The surface covered by this binder ran across several strands and loops of a lipoyl-binding domain-containing protein from Acidisoma. It offered a mixture of nonpolar side chains, charged groups and exposed backbone available for hydrogen bonding. The binder was a helical minibinder of 85 residues.

Target sequence: MDIELVMPVLGEEMEEGQMRTWVKSEGDAVEQGEVIAIISTPKLDMDLECPATGFLKTILVDEDETAAIGAVLAIIETEDEDDAEREAPEQDDEA

Starting binder sequence: SERRRRQRLLRQYLSPGYQEWMFRQNLQYNFFLMNQAARRGEIPGLPVFRSYEEFMRSPEFQRRHEAFQRLMREFIEEARREAAQ

Predicted structure:
Amino acid sequence: MDIELVMPVLGEEMEEGQMRTWVKSEGDAVEQGEVIAIISTPKLDMDLECPATGFLKTILVDEDETAAIGAVLAIIETEDEDDAEREAPEQDDEA
Amino acid sequence: SERRRRQRLLRQYLSPGYQEWMFRQNLQYNFFLMNQAARRGEIPGLPVFRSYEEFMRSPEFQRRHEAFQRLMREFIEEARREAAQ
Repeated sequence: MDIELVMPVLGEEMEEGQMRTWVKSEGDAVEQGEVIAIISTPKLDMDLECPATGFLKTILVDEDETAAIGAVLAIIETEDEDDAEREAPEQDDEA
Repeated sequence: SERRRRQRLLRQYLSPGYQEWMFRQNLQYNFFLMNQAARRGEIPGLPVFRSYEEFMRSPEFQRRHEAFQRLMREFIEEARREAAQ
């Protein structure tokens, strides 16, 4: 299952951020919570953590490029492909 | 297709695990910003938190969580409108 890593909503007035450094390369194994990149905002740089365990499949935004909030930065390939939904035990109704 | 991609992305945003990840990024960023501003005296009444654990036990953490939840709802509503196109 592919998980899209997006530029996160970090601040109330933030419209975009800059990809400063990729710590991982395409093909690398990644773990949920592991730092995989550094992003830059006008106020500070921050570590960007991986949202899922798997492999860094594709990088879509290279170093020194900017991306809007919600833009896909990379694709993480996970091992949980046979589970169409992997969500909390709440009432998640898929359409 | 573009429609299929938008639908997949919307489903991801509705996932509680993904929302928790996004909250974690938001929280870490704002924790550092708030402490920086508090040390400089730029926000009246904002304490300097000595650790992330101290922050998480404070009323400020609850306020950040609630603010993020409102922002996330608005973000999801926009994504729903786009996915319906």

All structures and binding effects described here were predicted by computation, and none was measured in an experiment.

At the start, the binder's first helix lay against the target strand carrying I3, E4 and V6. Its second helix ran past target P51 and E49, along the loop from P8 to L10, and on to K43 and L44. Its fourth helix met target V9 and G70. Each round made changes to the best design so far, called the baseline.

## Round 1: L33→E

The single change L33→E was favored by the calculation and entered the baseline. On the second helix, binder L33 had rested against target K43 and L44. Glutamate kept both contacts and added a salt bridge to K43, a plausible source of the gain. On the fourth helix, binder A67 also reached target E12, and binder F68 reached target V9.

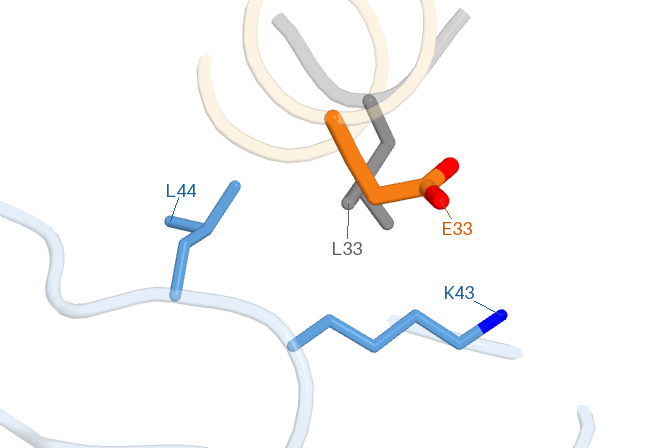
L33→E beside target K43 and L44, with the old side chain in gray, the new one in orange and target residues in blue. Here and below, any dashes link polar atoms that lie close in one sampled model; the description keeps to bonds found in a majority of the models.

## Round 2: Positions 29 and 33

Y29→D and E33→I were strongly disfavored, and the baseline stood. Binder Y29 had fitted against target L10, T41, L44 and M46 while hydrogen bonding to T41. The variant could not be placed reliably on the target, so its contacts were unknown. A short, charged aspartate probably suited that largely nonpolar patch poorly, and isoleucine could not preserve the salt bridge to target K43.

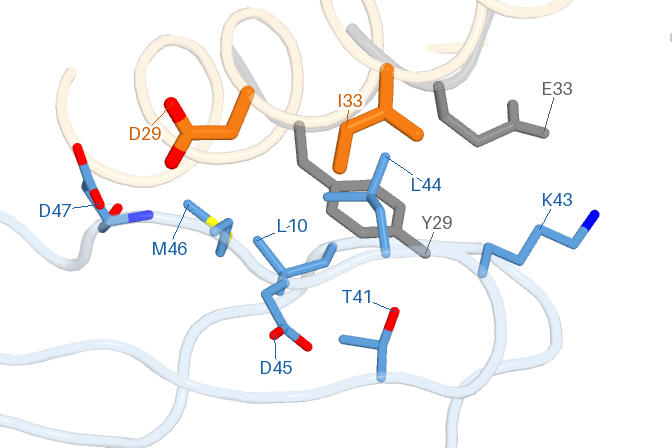
Y29→D and E33→I laid onto the earlier pose, near target L10, T41, K43, L44 and M46.

## Round 3: Along the second helix

Q25→G, Q28→Y, Y29→M and E33→S came together, and the calculation heavily disfavored the set. In the baseline, binder Q25 and Q28 both hydrogen bonded to target E49, with Q25 also holding its backbone. No dependable bound structure emerged for the variant. Glycine has no side chain to make those bonds and tends to loosen helices, while methionine lacks the hydroxyl that tyrosine offered target T41. Any of the four changes could have contributed.

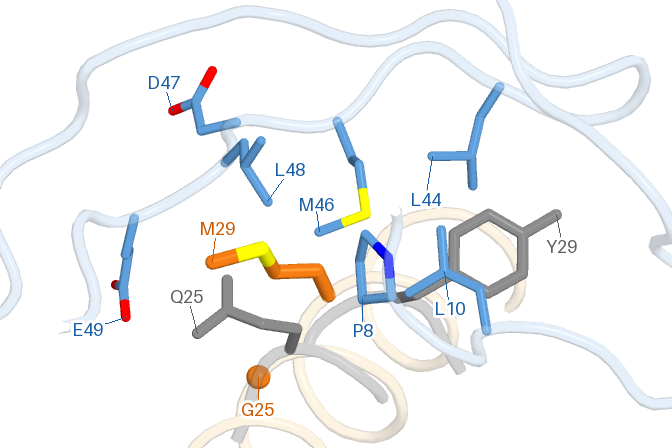
Y29→M and Q25→G laid onto the earlier pose, near target P8, L10, M46 and E49.

## Round 4: Changes on three helices

The combination of R11→L, Y29→Q, F68→I and L71→W was disfavored by a wide margin. Binder R11 had made no consistent contact, but F68 and L71 both leaned on target V9, and L71 also touched target E12. The variant's placement was uncertain. Reshaping those contacts while removing the ring at binder position 29 may have disturbed two nonpolar patches at once.

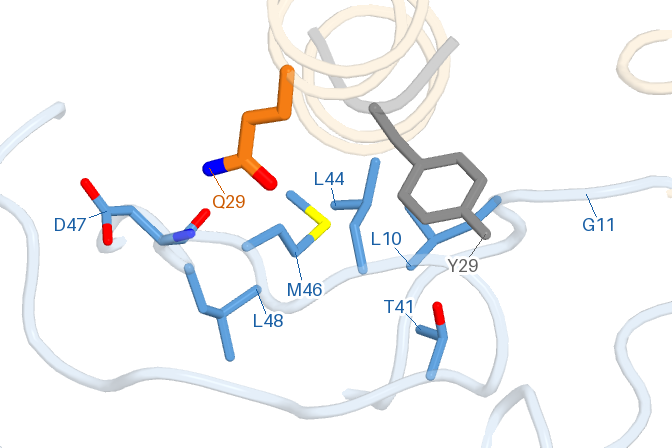
Y29→Q laid onto the earlier pose, among target L10, T41, L44 and M46.

## Round 5: The N-terminus and second helix

With S1→F, W21→F, R24→N and N26→M, the design was strongly disfavored. Binder S1 had no regular partner, whereas W21 lay against target L5 and P51 and hydrogen bonded to the backbone of E49. Binder R24 formed a salt bridge with that same glutamate, and binder N26 bonded to the backbone of target V9 and L10. The variant gave no trustworthy pose, perhaps because its new side chains could not reproduce these polar links.

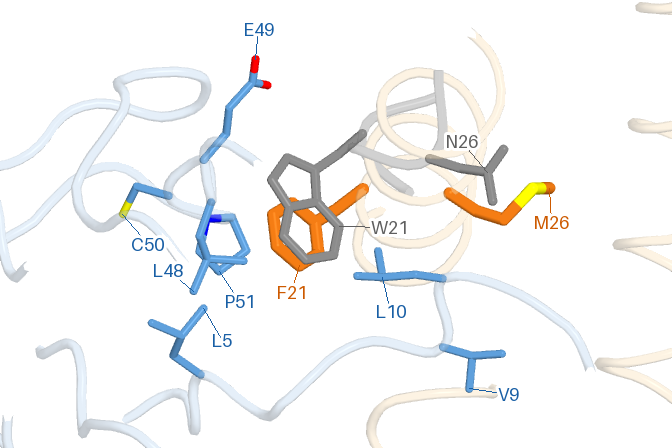
W21→F and N26→M with target L5, V9, L10, E49 and P51.

## Round 6: The first helix

R5→Y and L9→K were favored by the calculation, and both were carried forward alongside E33. Binder R5 had formed a salt bridge with target E4, and tyrosine replaced it with a hydrogen bond and close packing. Binder K9 only grazed E4, where leucine had sat against it, and binder Y18 lost its hydrogen bond to the backbone of target V6. The tyrosine's fit may have helped, as may a positive lysine near the acidic strand, but the round did not separate them.

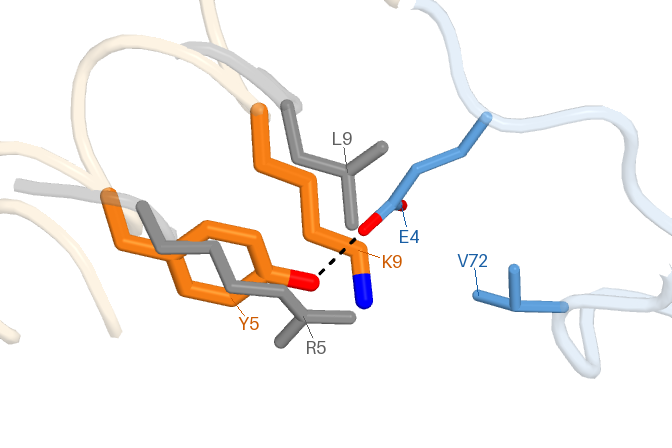
R5→Y and L9→K near target E4 and V72.

## Round 7: Positions 5 and 33

Pairing the reversal Y5→R with E33→Q produced a strongly disfavored design. The restored arginine found no lasting contact, so the tyrosine's hold on target E4 went unreplaced. Binder E33 touched target K43 and L44 in this baseline, though its salt bridge was no longer evident, and glutamine kept only L44. Losses at both ends of the interface probably added up.

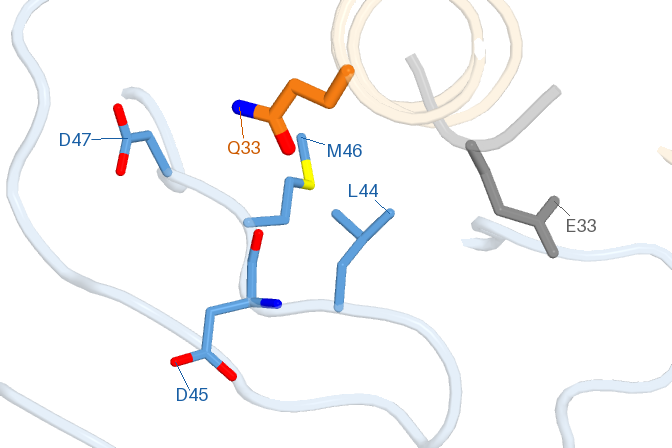
E33→Q near target L44, D45 and M46, with the old binder laid onto the new pose.

## Round 8: Positions 18 and 36

Y18→L and Q36→Y were heavily disfavored by the calculation. Binder Y18 had covered target I3, E4 and P51 and hydrogen bonded to the E4 backbone, while binder Q36 bonded to the backbone of target K43. Neither replacement kept a steady contact. Binder W21 gained contacts with target P8 and L48, but these apparently could not make up for the losses.

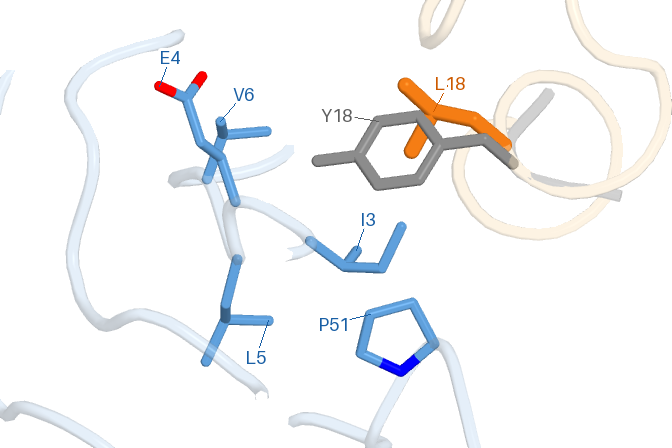
Y18→L beside target I3, E4, V6 and P51.

## Round 9: Positions 5, 22, 25 and 36

Next came Y5→K, M22→W, Q25→N and Q36→Y, which the calculation strongly disfavored. Binder M22 had rested on target P8 and V9. Tryptophan gave up V9 but reached target V6 and G70 and bonded to the P8 backbone. Meanwhile, the shorter binder N25 lost glutamine's hydrogen bonds to target E49, binder K5 let go of target E4, and binder Y36 merely brushed target K43. Those losses may have outweighed anything the tryptophan offered.

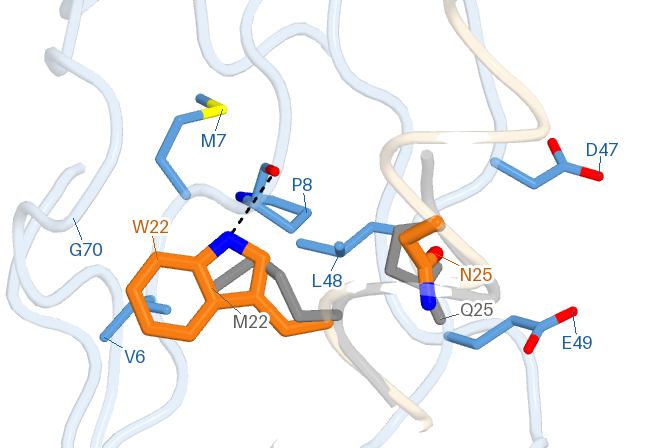
Q25→N and M22→W with target V6, P8, E49 and G70.

## Round 10: Positions 21 and 33

W21→F with E33→N was disfavored by a large margin. Phenylalanine still met target L5 and P51 but lost V6 and, lacking tryptophan's ring NH, the hydrogen bond to the E49 backbone. Binder N33 stayed against target K43 and L44. Side-chain hydrogen bonds from binder Q25 to target E49 and from binder Y29 to target T41 also disappeared, suggesting a disturbance along the second helix.

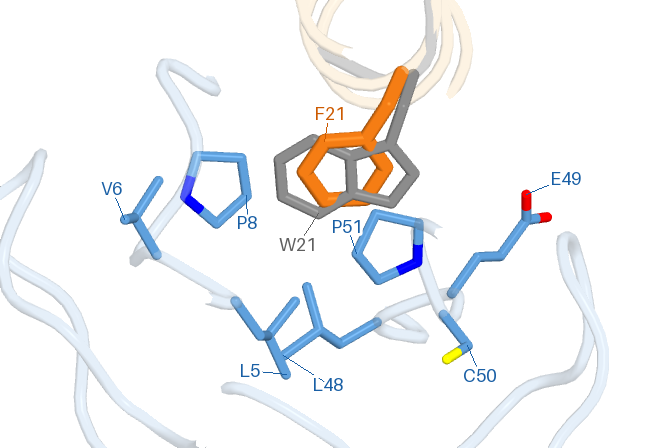
W21→F beside target L5, V6, E49 and P51.

## Round 11: F32→N

On its own, F32→N was about neutral in the calculation, and the baseline kept its phenylalanine. Both side chains only skimmed target L44. Since a large aromatic residue and a small polar one fared alike, this position on the second helix probably contributed little.

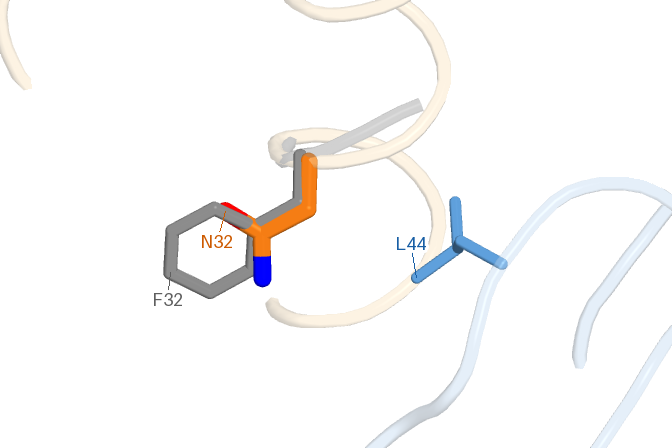
F32→N beside target L44.

## Round 12: Positions 8, 12, 29 and 75

A variant carrying R8→K, Q12→R, Y29→R and F75→S was strongly disfavored. Binder R8 had been peripheral, but Q12 lay along target I3 and E4 and bonded to the E4 backbone. Binder F75 covered target V9, I69 and G70. The new complex was too uncertain to interpret, although shrinking F75 and placing a charge in the nonpolar surroundings of binder Y29 were both plausible costs.

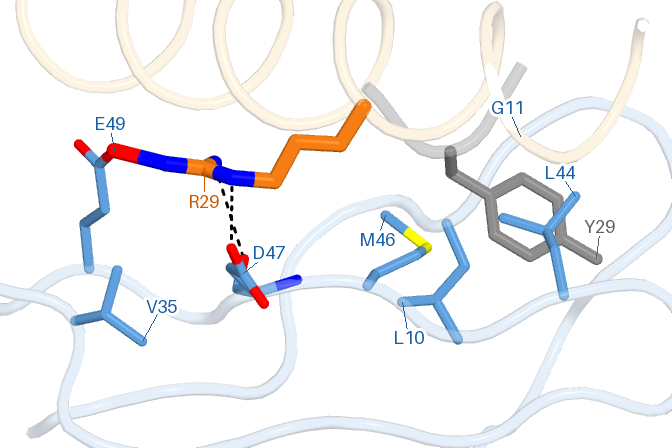
Y29→R near target L10, L44, M46 and D47.

## Round 13: Positions 22 and 28

M22→V and Q28→N shortened two side chains, and the calculation heavily disfavored the result. Binder N28 preserved the hydrogen bond to target E49. Valine, however, scarcely reached target P8 and V9, where methionine had fitted closely. That pointed to binder position 22 as the likelier problem, especially as valine is also less comfortable in a helix.

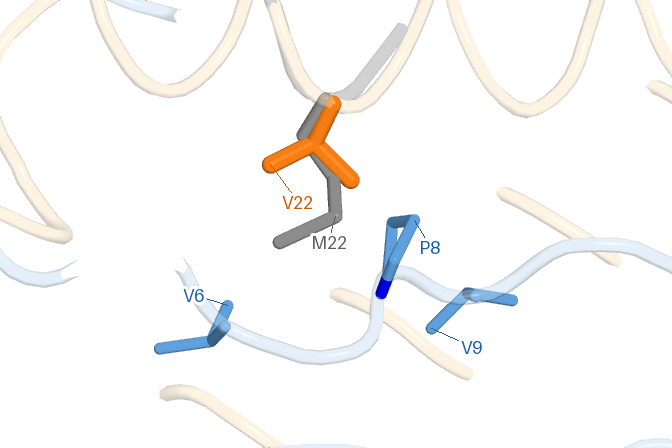
M22→V facing target V6, P8 and V9.

## Round 14: Positions 9, 11, 22 and 67

Together, K9→E, R11→K, M22→F and A67→I were strongly disfavored. Binder K9 and R11 had little or no contact, and A67 sat against target E12. Without a reliable pose for the variant, the cause remained open. A rigid phenylalanine might have fitted target P8 and V9 less well than flexible methionine, and binder E9 could have repelled target E4.

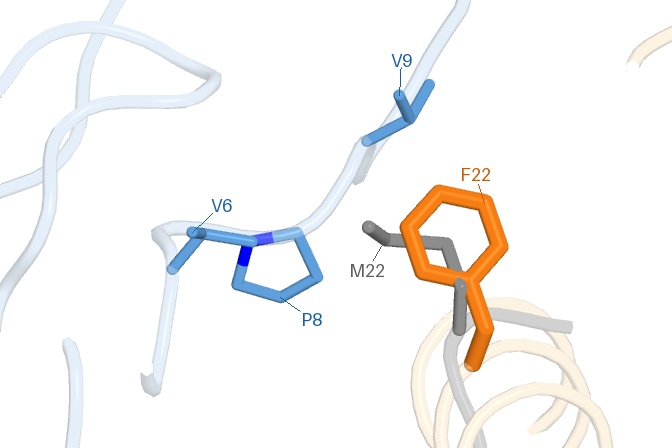
M22→F facing target V6, P8 and V9.

## Round 15: Positions 26, 28, 33 and 42

N26→F, Q28→N, E33→L and E42→L were favored by the calculation, and all four joined the baseline. Binder F26 gave up asparagine's hydrogen bonds to the backbone of target V9 and L10 and touched them only lightly. Binder N28 kept the bond to target E49, binder L33 stayed against target K43 and L44, and L42, in a binder loop, had no steady partner.

Contacts at the changed positions did not explain the gain. It may have come from the fourth helix settling closer, since binder L71 picked up target G11 and E12, and binder M72 reached target V9.

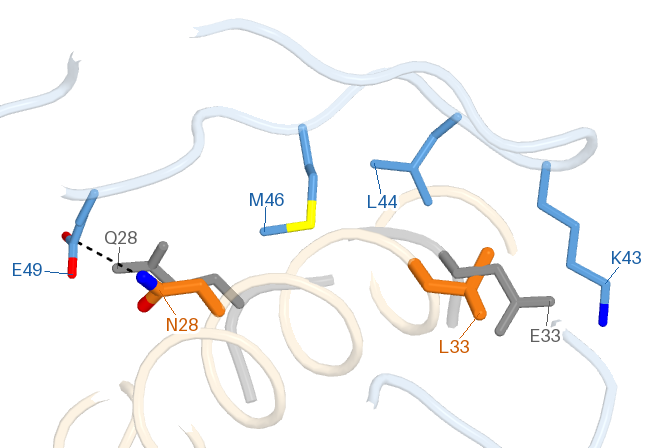
E33→L and Q28→N with target K43, L44, M46 and E49.

## Round 16: Y29→R and L33→I

Y29→R and L33→I were strongly disfavored against the updated baseline and were not kept. Arginine still touched target L10 and M46 but lost L44 and T41, including the hydrogen bond. Isoleucine retained target L44 without K43, and binder Q36 lost its bond to the K43 backbone. The second helix seemed to have lost much of its grip on this corner.

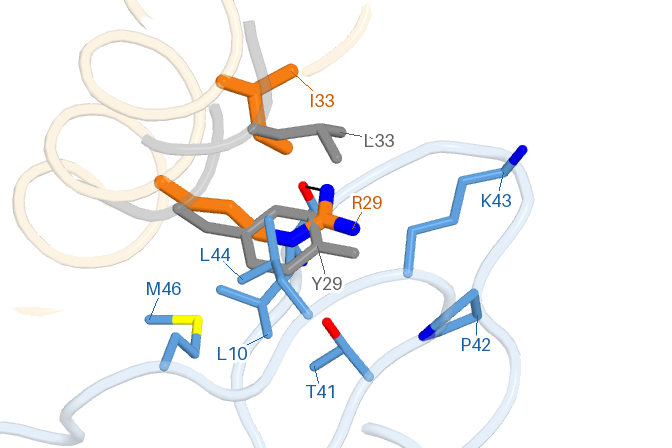
Y29→R and L33→I among target L10, T41, K43, L44 and M46.

## What this target wants from a binder

The best design came from round 15 and was strongly favored over the start, with a confidently predicted interface. It carried R5→Y, L9→K, N26→F, Q28→N and E42→L, with position 33 back at leucine.

Final binder sequence: SERRYRQRKLRQYLSPGYQEWMFRQFLNYNFFLMNQAARRGLIPGLPVFRSYEEFMRSPEFQRRHEAFQRLMREFIEEARREAAQ

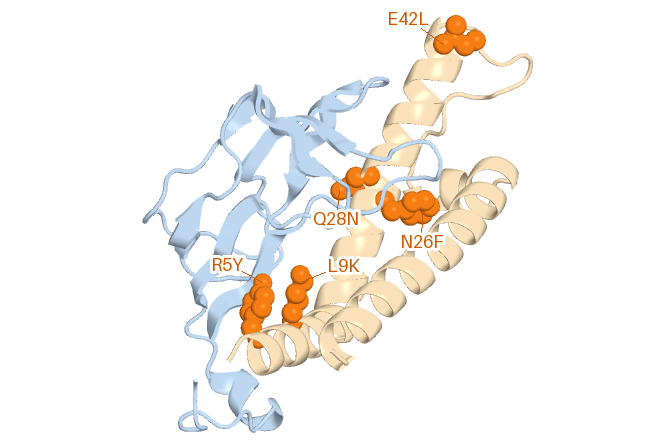
The whole final complex, with the target in pale blue, the binder in pale orange and side chains that differ from the start as orange spheres.

The predictions favored a second helix whose aromatic residues both packed and hydrogen bonded: binder Y18 at the target E4 backbone, binder W21 at the target E49 backbone, and binder Y29 at target T41 amid L10, L44 and M46. Between them, the preferred designs kept a long, flexible methionine at position 22 over target P8 and V9, and a glutamine at 25 that reached target E49. Every variant replacing one of these five was strongly disfavored, although always with other changes present.

Around that core, the best design met target E4 with binder Y5 and Q12, target E49 with binder R24 and an amide at 28, and the target K43 backbone with binder Q36. Nonpolar binder F68, L71, M72 and F75 surrounded target V9. At binder position 33, glutamate was favored over leucine in the only isolated comparison, yet leucine served in the best combination. Position 32 tolerated asparagine, and position 26 could forgo its hydrogen bonds in at least one setting.

The predictions argued against trading the aromatic anchors for side chains that lose their hydrogen bonds, shortening binder positions 22 or 25, and putting a charge at position 29.